Scientist: The target is 2-hydroxymuconate tautomerase from Pseudomonadota: MPIVRIEDPINRPTATRREVIETTYRCLKRVFGVSDEELQARYEHYRKEDFRAPGDKPEYVQVNITVFKGRTLETKRKLYKELSNALAEMLAIAPSSVLILLDEHDAENWGMQGGIPASEIDFGYSVNL

The starting antibody Fv, numbered sequentially along each chain, is: VH: QVQLQESGPGLVKPSETLSLTCTVSGFSIIGSSIHWVRQAPGKGLEWLGVIRYDGIKKYNTPFTSRLTISVDTSKNQFSLKLSSVTAADTAVYYCARSHYRVLEHWGQGTLVTVSS VL: EIVLTQSPDFQSVTPKEKVTITCRASQSVGDYVHWYQQKPDQSPKLLIKHASELVSGIPSRFSGSGSGTDFTLTINSLEAEDAATYYCQQNLYDPMTFGQGTKLEIK

Predicted structure:
């Protein structure tokens, strides 16, 4: 159940924002093994006056991904590398201008399917991958 | 087979505009990015900027006021214009195709001399 | 902007010898260093990407290593056709920058 939030100080065309979301989905499907039914995303444009990048970089994109806890560092490392490189190519920015932050929560902290803790739901697959 | 070919005038007068074309073949222009890199005679390589097939682009900072990079997908062509040239702009100009921002395929280069 | 400093600037070498070229970045660039070969009157040719990944079709006598600020291109058993200028390049930060080059000549 990855929840994607993309924060960007540049007002990009709708088609570009959609492509960024789709690219993030493809990376998550490939690396985390999630299905299309699990993916959700928001694209949040910030005005320049409301966004300060590290080192005052003119281009900086932060991708927050909220997920169940349990994936290995090796799997996370693969996601960070593939997604950073893919977004850098797509947006014509340096890879150093992409930050990926995983926000991991234990399954008991997710209320789903009418208020049931995710730890008590049978997904038919491992939630610790 | 991936091919990139630069073309344009070999001589440009000072203060005028340098115009180059990069014609590409052997790969889908859709989804591709082209970089421009130059090399002054006997000197190293200097990155000028990048453009995607859909027009998303970025220039190296010193060139932002003089450089224009564009694409015409119907002609498989990328173009570069550099205004207000001086002798310091004399160089071999290359176009290069990237894959995840690695410059994997380069054109032959074209020498542009800025002289009266 | 990231400065890449290569060493040596020039080296005259005998065929079959091992050649080592270094590249030092002014700050960490992770493994985002790539190596190019440029023969006279030719365009650059990619040899190594991401510090150590040999490009398909490049002879196995070429190898790369390093991470962070210090990178090395190695040519094991130099061939006459390897006479060229070699450049390192970083693409972790914009602008992309290149080292000043290392020219190899054959004795």
């Amino acid at each position: 159940m990855p929840i994607v939030r993309i924060e960007d100080p540049i007002n990009r065309p709708t088609a570009t924002r959609r492509e960024v979301i789709e690219t993030t989905y493809r990376c998550l499907k490939r690396v985390f093994g999630v299905s299309d039914e699990e993916l959700q995303a928001r694209y949040e444009h910030y005005r320049k006056e409301d966004f300060r990048a590290p080192g005052d970089k003119p281009e900086y994109v932060q991708v927050n991904i909220t997920v169940f806890k349990g994936r290995t560092l090796e799997t996370k490392r693969k996601l960070y590398k593939e997604l950073s490189n893919a977004l850098a190519e797509m947006l014509a920015i340096a890879p150093s201008s992409v930050l990926i932050l995983l926000d991991e929560h234990d399954a008991e902290n997710w209320g789903m399917q009418g208020g049931i803790p995710a730890s008590e739901i049978d997904f038919g697959y491992s939630v610790n991958l | 087979q991936v091919q990139l070919q630069e073309s344009g005038p070999g001589l440009v007068k000072p203060s005028e505009t340098l115009s180059l074309t990069c014609t590409v073949s052997g790969f889908s222009i859709i989804g591709s990015s082209i970089h421009w890199v130059r090399q002054a005679p006997g000197k190293g390589l200097e990155w000028l900027g990048v453009i995607r097939y859909d027009g998303i682009k970025k220039y190296n900072t010193p060139f932002t006021s003089r450089l224009t990079i564009s694409v015409d997908t119907s002609k498989n062509q990328f173009s570069l214009k550099l205004s207000s040239v001086t002798a310091a702009d004399t160089a071999v100009y290359y176009c290069a195709r990237s894959h995840y921002r690695v410059l994997e395929h380069w054109g032959q280069g074209t020498l542009v001399t800025v002289s009266s | 902007e990231i400065v890449l400093t290569q060493s040596p600037d020039f080296q005259s070498v005998t065929p079959k010898e091992k050649v080592t070229i270094t590249c030092r970045a002014s700050q960490s660039v992770g493994d985002y260093v790539h190596w190019y070969q440029q023969k006279p009157d030719q365009s650059p040719k990619l040899l190594i990407k991401h510090a150590s990944e040999l490009v398909s079709g490049i002879p196995s006598r070429f190898s790369g290593s390093g991470s962070g600020t210090d990178f090395t291109l190695t040519i094991n058993s130099l061939e006459a056709e390897d006479a060229a200028t070699y450049y390192c390049q970083q693409n972790l930060y914009d602008p992309m920058t290149f080292g000043q080059g290392t020219k190899l000549e054959i004795k």

Colleague: All structures and outcomes here are computed rather than measured, and real binding may differ.

Scientist: Give a verdict on light-chain Y32S: tighter, looser, or the same?

Colleague: Looser, by prediction, so the starting design remains our reference. The tyrosine hydrogen-bonds to target N85 and rests against N85 and P95. The variant cannot be placed reliably, but serine is probably too short to cover that surface.

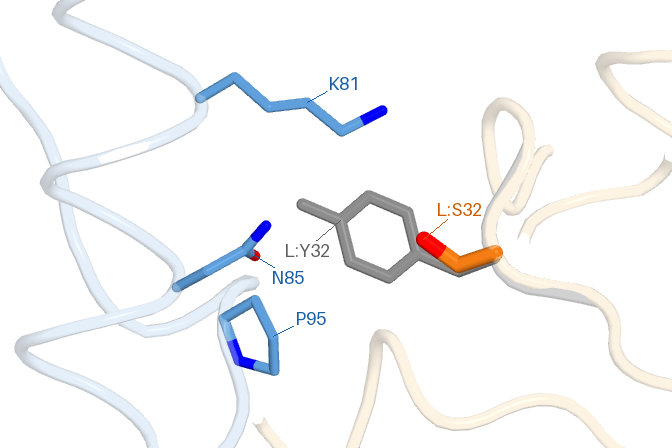
Light-chain Y32S overlaid on the reference pose, with the old side chain gray, the new one orange, and target K81, N85 and P95 blue. These views use one predicted model apiece and draw its polar contacts as dashes; some don't hold up in repeat predictions, and the text doesn't count them.

Scientist: What's the binding verdict on heavy-chain I56F?

Colleague: Favorable: stronger predicted binding, making this the reference. Isoleucine touches target T16, whereas phenylalanine lies against target A92. Heavy-chain V50 also gains contact with A92, and heavy-chain R52 with target L91 and A92. Heavy-chain D54 no longer sits near the like charge of target E19, though light-chain D94 loses a hydrogen bond to the target A94 backbone. Better nonpolar packing and less repulsion plausibly outweigh that loss.

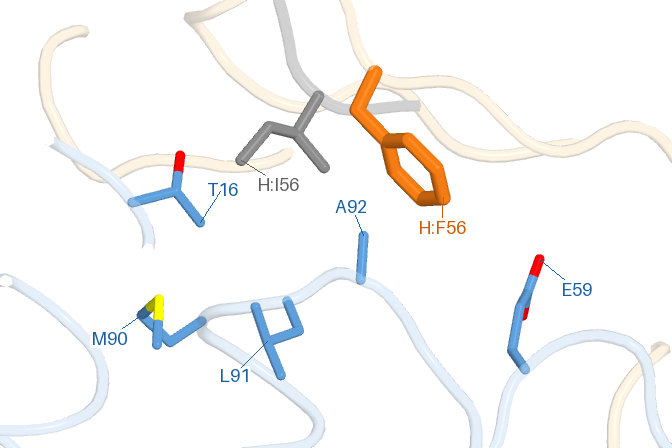
Heavy-chain I56F with target T16, E59, M90, L91 and A92.

Scientist: Which way does binding move with heavy-chain S33A?

Colleague: Sharply downward in the prediction. Serine only grazes target E89 and A92 in the reference, and the alanine variant has no dependable placement, so the contacts don't explain so large a loss.

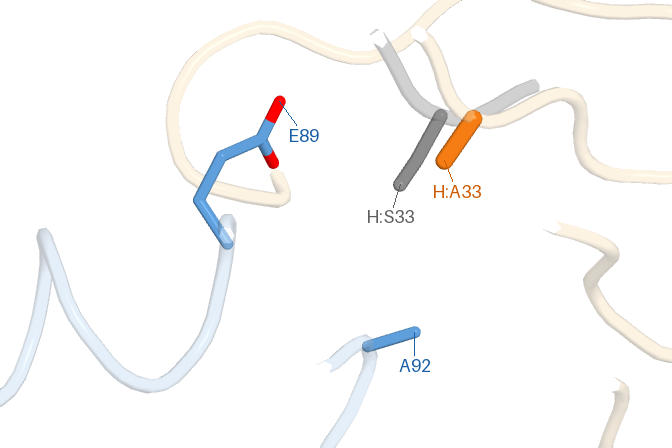
Heavy-chain S33A with target E89 and A92.

Scientist: Give me a call on light-chain L92Q: keep, cut, or indifferent?

Colleague: Cut; modelled binding worsens greatly. Leucine nestles against target P95 and S96, while its backbone hydrogen-bonds to S96. Glutamine's contacts are uncertain. It has the same backbone groups, so I infer that the nonpolar side chain helps hold them against this target loop.

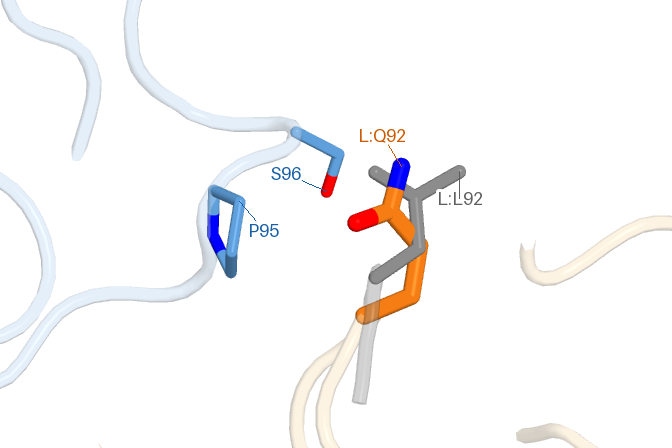
Light-chain L92Q with target P95 and S96.

Scientist: Is heavy-chain R52Q tighter, looser, or the same?

Colleague: Predicted to be much looser. Arginine forms a salt bridge with target E19, hydrogen-bonds to the target M90 backbone and leans on neighboring L91 and A92. No trustworthy arrangement emerges for glutamine, which is shorter and neutral and probably cannot link those sites.

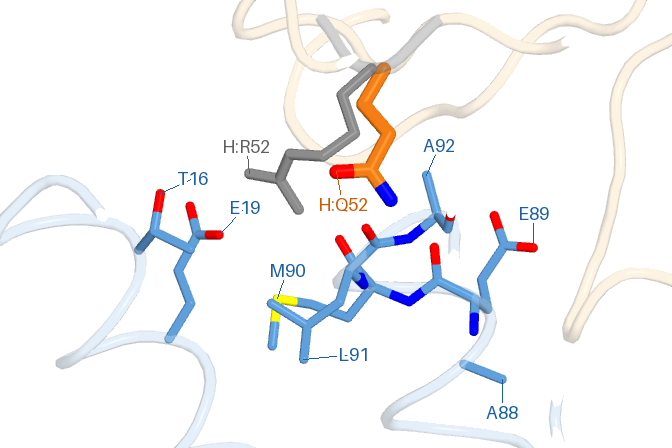
Heavy-chain R52Q overlaid on the reference pose, with target E19, M90, L91 and A92.

Scientist: What's the verdict on heavy-chain R101Q?

Colleague: Unfavorable: far weaker computed binding. This arginine lies along target A88, E89 and I93 and hydrogen-bonds to the I93 backbone, while its own backbone bonds to E89. Glutamine may fit that patch poorly, but its position is too uncertain to say which loss matters.

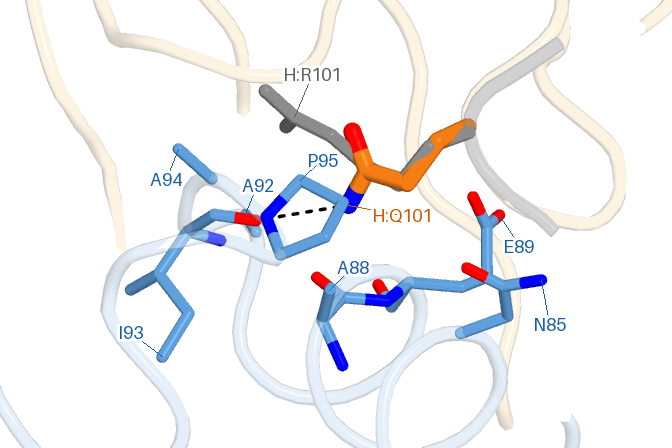
Heavy-chain R101Q with target A88, E89, I93 and P95.

Scientist: And the direction for heavy-chain R101G?

Colleague: Steeply downward for expected binding, with no clear bound geometry. Glycine has no side chain to cover target A88 and E89, and its flexibility may unsettle the backbone hydrogen bond to E89.

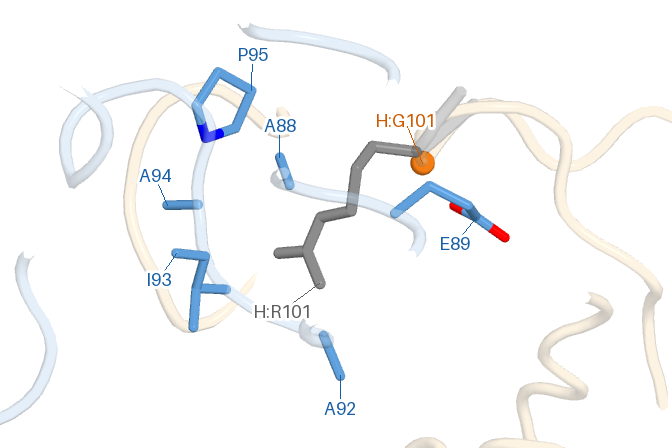
Heavy-chain R101G with target A88, E89, I93 and P95.

Scientist: Keep, cut, or indifferent on heavy-chain S33D?

Colleague: Cut; predicted binding is much worse. Where serine lightly brushes target E89 and A92, aspartate introduces a negative charge. Repulsion from E89 is a reasonable inference, though there is no reliable structure to confirm it.

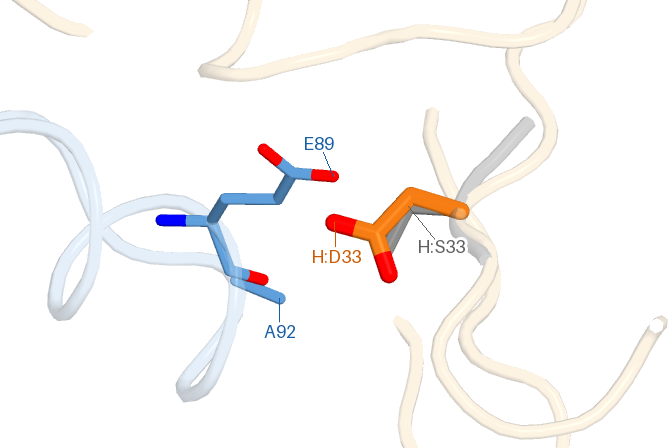
Heavy-chain S33D with target E89 and A92.

Scientist: Does light-chain D94M come out tighter, looser, or the same?

Colleague: Far looser, as modelled. Aspartate sits against target A94, and where methionine would settle is unclear. The longer, nonpolar side chain might crowd this loop, but the original contact alone doesn't account for the drop.

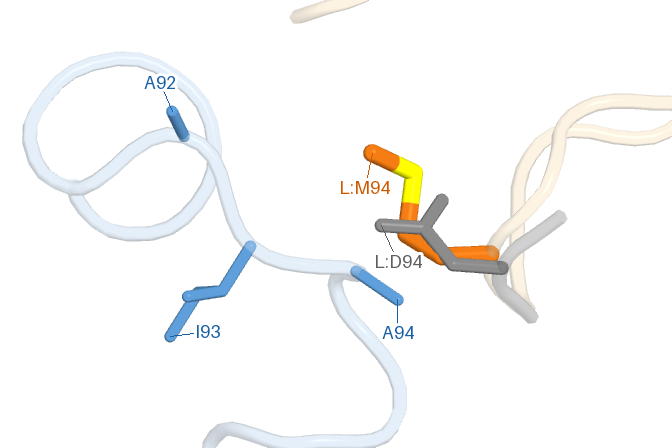
Light-chain D94M with target A92, I93 and A94.

Scientist: What's the binding verdict on heavy-chain R52T?

Colleague: Unfavorable: much weaker binding is expected. The variant's contacts are unresolved, but threonine lacks the charge to pair with target E19 and probably the reach for the target M90 backbone. That agrees with the glutamine round at this position.

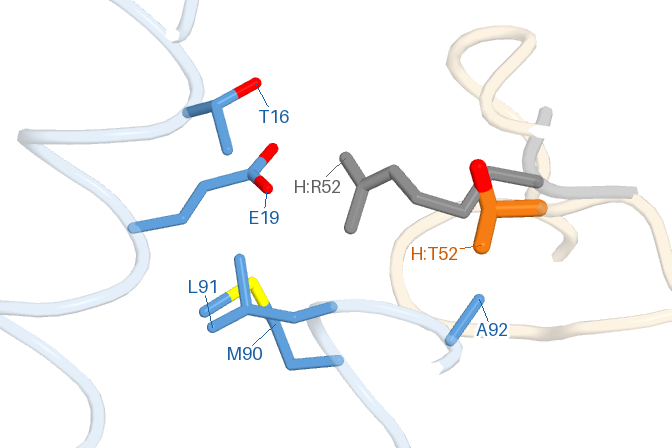
Heavy-chain R52T overlaid on the reference pose, with target T16, E19, M90, L91 and A92.

Scientist: For heavy-chain S33N, which direction, if any?

Colleague: Upward: predicted binding improves, and the mutation joins heavy-chain I56F in the reference. Serine's glancing contact gives way to a hydrogen bond with the target E89 backbone. Asparagine seems to suit the site because it reaches farther than serine and offers a neutral hydrogen-bond donor, which the alanine and aspartate side chains lack.

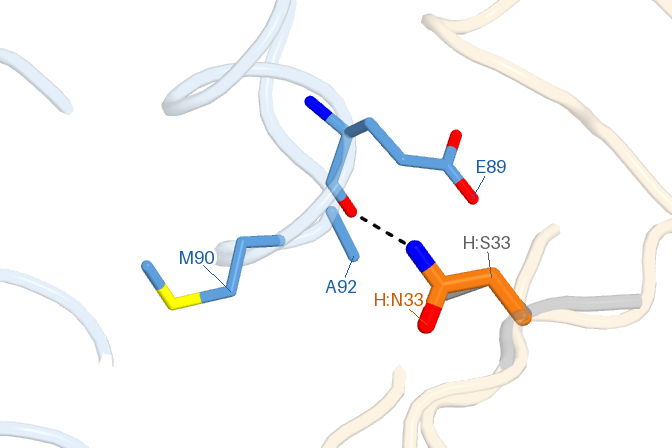
Heavy-chain S33N with target E89, M90 and A92.

Scientist: Your call on heavy-chain Y100M?

Colleague: Keep; computed binding improves, so the reference takes this mutation too. Tyrosine and methionine both rest on target N85 and A86, so the contacts don't explain the gain. A flexible side chain may simply follow the helix surface better than a rigid ring.

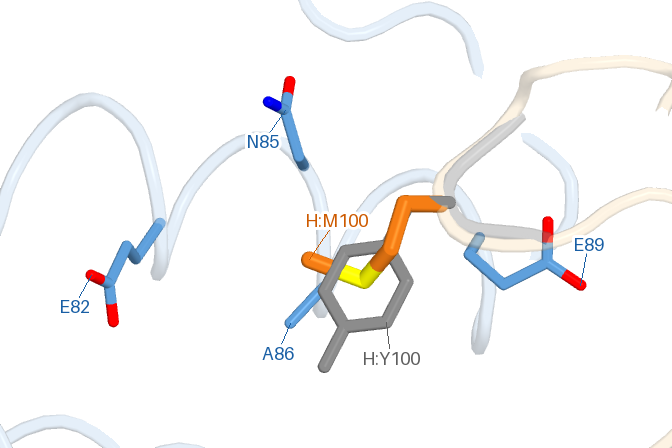
Heavy-chain Y100M with target E82, N85, A86 and E89.

Scientist: Tighter, looser, or the same with heavy-chain R52Y?

Colleague: Much looser, by prediction. In the current reference, arginine hydrogen-bonds to target T16 and the M90 backbone, pairs with E19, and lies across M90, L91 and A92. The tyrosine variant finds no convincing placement. Bulk and a hydroxyl apparently cannot replace a long, positively charged side chain.

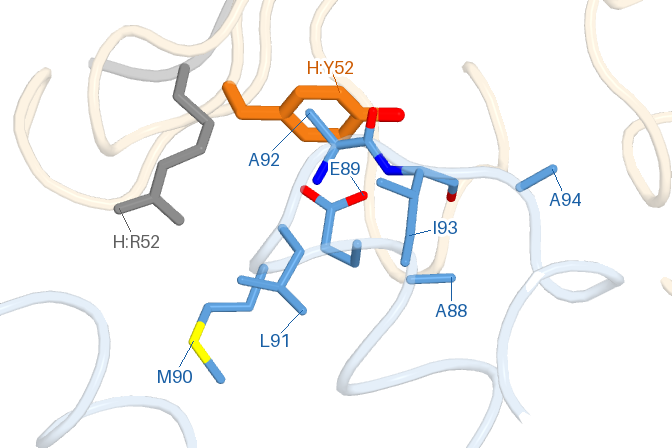
Heavy-chain R52Y overlaid on the reference pose, with target E89, M90, L91 and A92.

Scientist: What's the verdict on heavy-chain R101T?

Colleague: Indifferent: no real change in predicted binding, and the reference retains arginine. Threonine preserves the contacts with target A88, E89 and P95, and its backbone still bonds to E89. It loses the hydrogen bond to the target I93 backbone but touches target N85, while heavy-chain K58 gains a bond to the target A92 backbone.

Positive charge therefore looks dispensable here. Compact, branched threonine may maintain the packing and loop shape in a way glutamine and glycine do not.

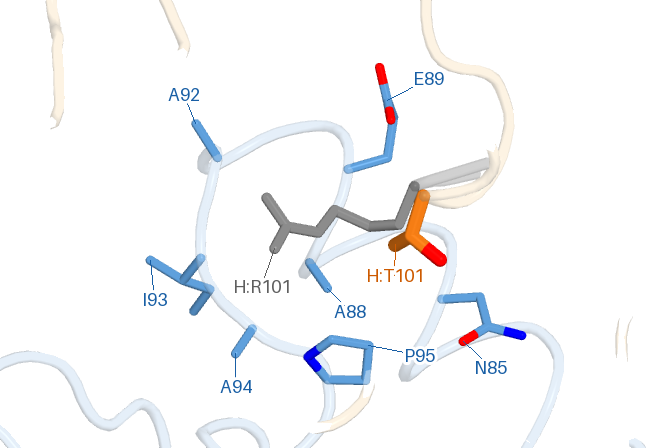
Heavy-chain R101T with target N85, A88, E89, A92, I93 and P95.

Scientist: Which way does heavy-chain S98R take binding?

Colleague: Far downward in the prediction, so the reference stands. Serine hydrogen-bonds to target E89. Arginine could in principle pair with that glutamate, but no credible complex emerges. It is probably too large for a space that a small hydroxyl already bridges.

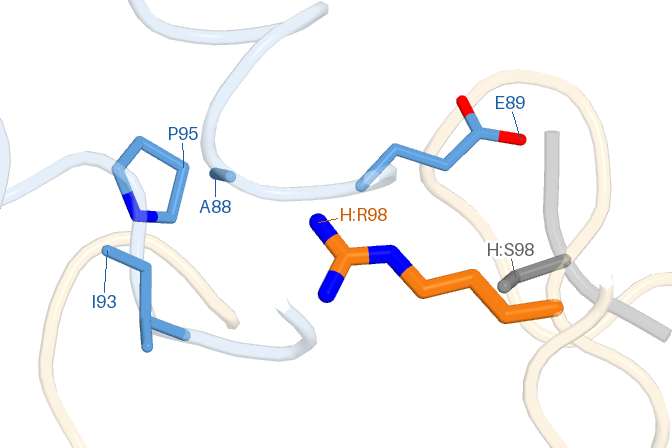
Heavy-chain S98R with target A88, E89, I93 and P95.

Scientist: Which design ranks best overall?

Colleague: Heavy-chain S33N+I56F+Y100M, with the light chain unchanged. Its predicted binding is far better than the starting design's, and its interface is modelled with moderate confidence. Its sequence is: VH: QVQLQESGPGLVKPSETLSLTCTVSGFSIIGSNIHWVRQAPGKGLEWLGVIRYDGFKKYNTPFTSRLTISVDTSKNQFSLKLSSVTAADTAVYYCARSHMRVLEHWGQGTLVTVSS VL: EIVLTQSPDFQSVTPKEKVTITCRASQSVGDYVHWYQQKPDQSPKLLIKHASELVSGIPSRFSGSGSGTDFTLTINSLEAEDAATYYCQQNLYDPMTFGQGTKLEIK

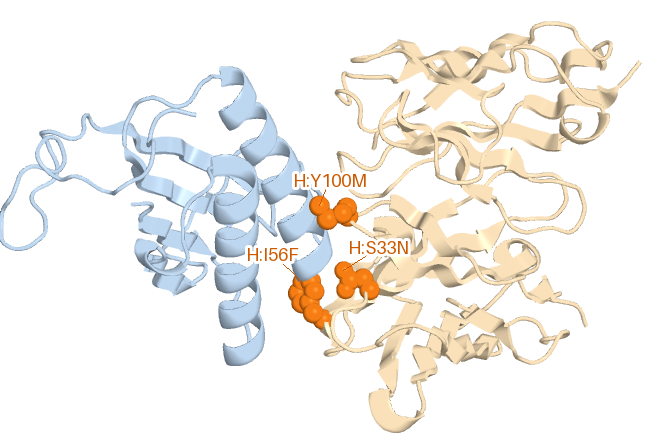
The whole complex, with the target pale blue, the binder pale orange and the heavy-chain S33N+I56F+Y100M side chains as orange spheres.

Scientist: So what does this target want from a binder?

Colleague: The predictions favor close coverage of the target helix around N85 and E89 and the loop from A92 to S96. Target E89 is best met by modestly sized, neutral hydrogen-bond donors, as at heavy-chain N33 and S98. Target E19 and the M90 backbone favor the charge and reach of heavy-chain R52.

Around those polar contacts, the predictions favor an aromatic ring at heavy-chain 56 against target A92, methionine at heavy-chain 100 against target N85 and A86, and arginine or threonine at heavy-chain 101 over target A88 and E89. They also favor retaining light-chain Y32 and L92 around target P95, and light-chain D94 beside target A94.

They argue against alanine or a negative charge at heavy-chain 33, glutamine or glycine at heavy-chain 101, and neutral replacements for heavy-chain R52. The same goes for shrinking light-chain Y32, making light-chain L92 polar, or putting methionine at light-chain 94. Even a complementary charge, such as arginine at heavy-chain 98, is disfavored where it seems to have no room.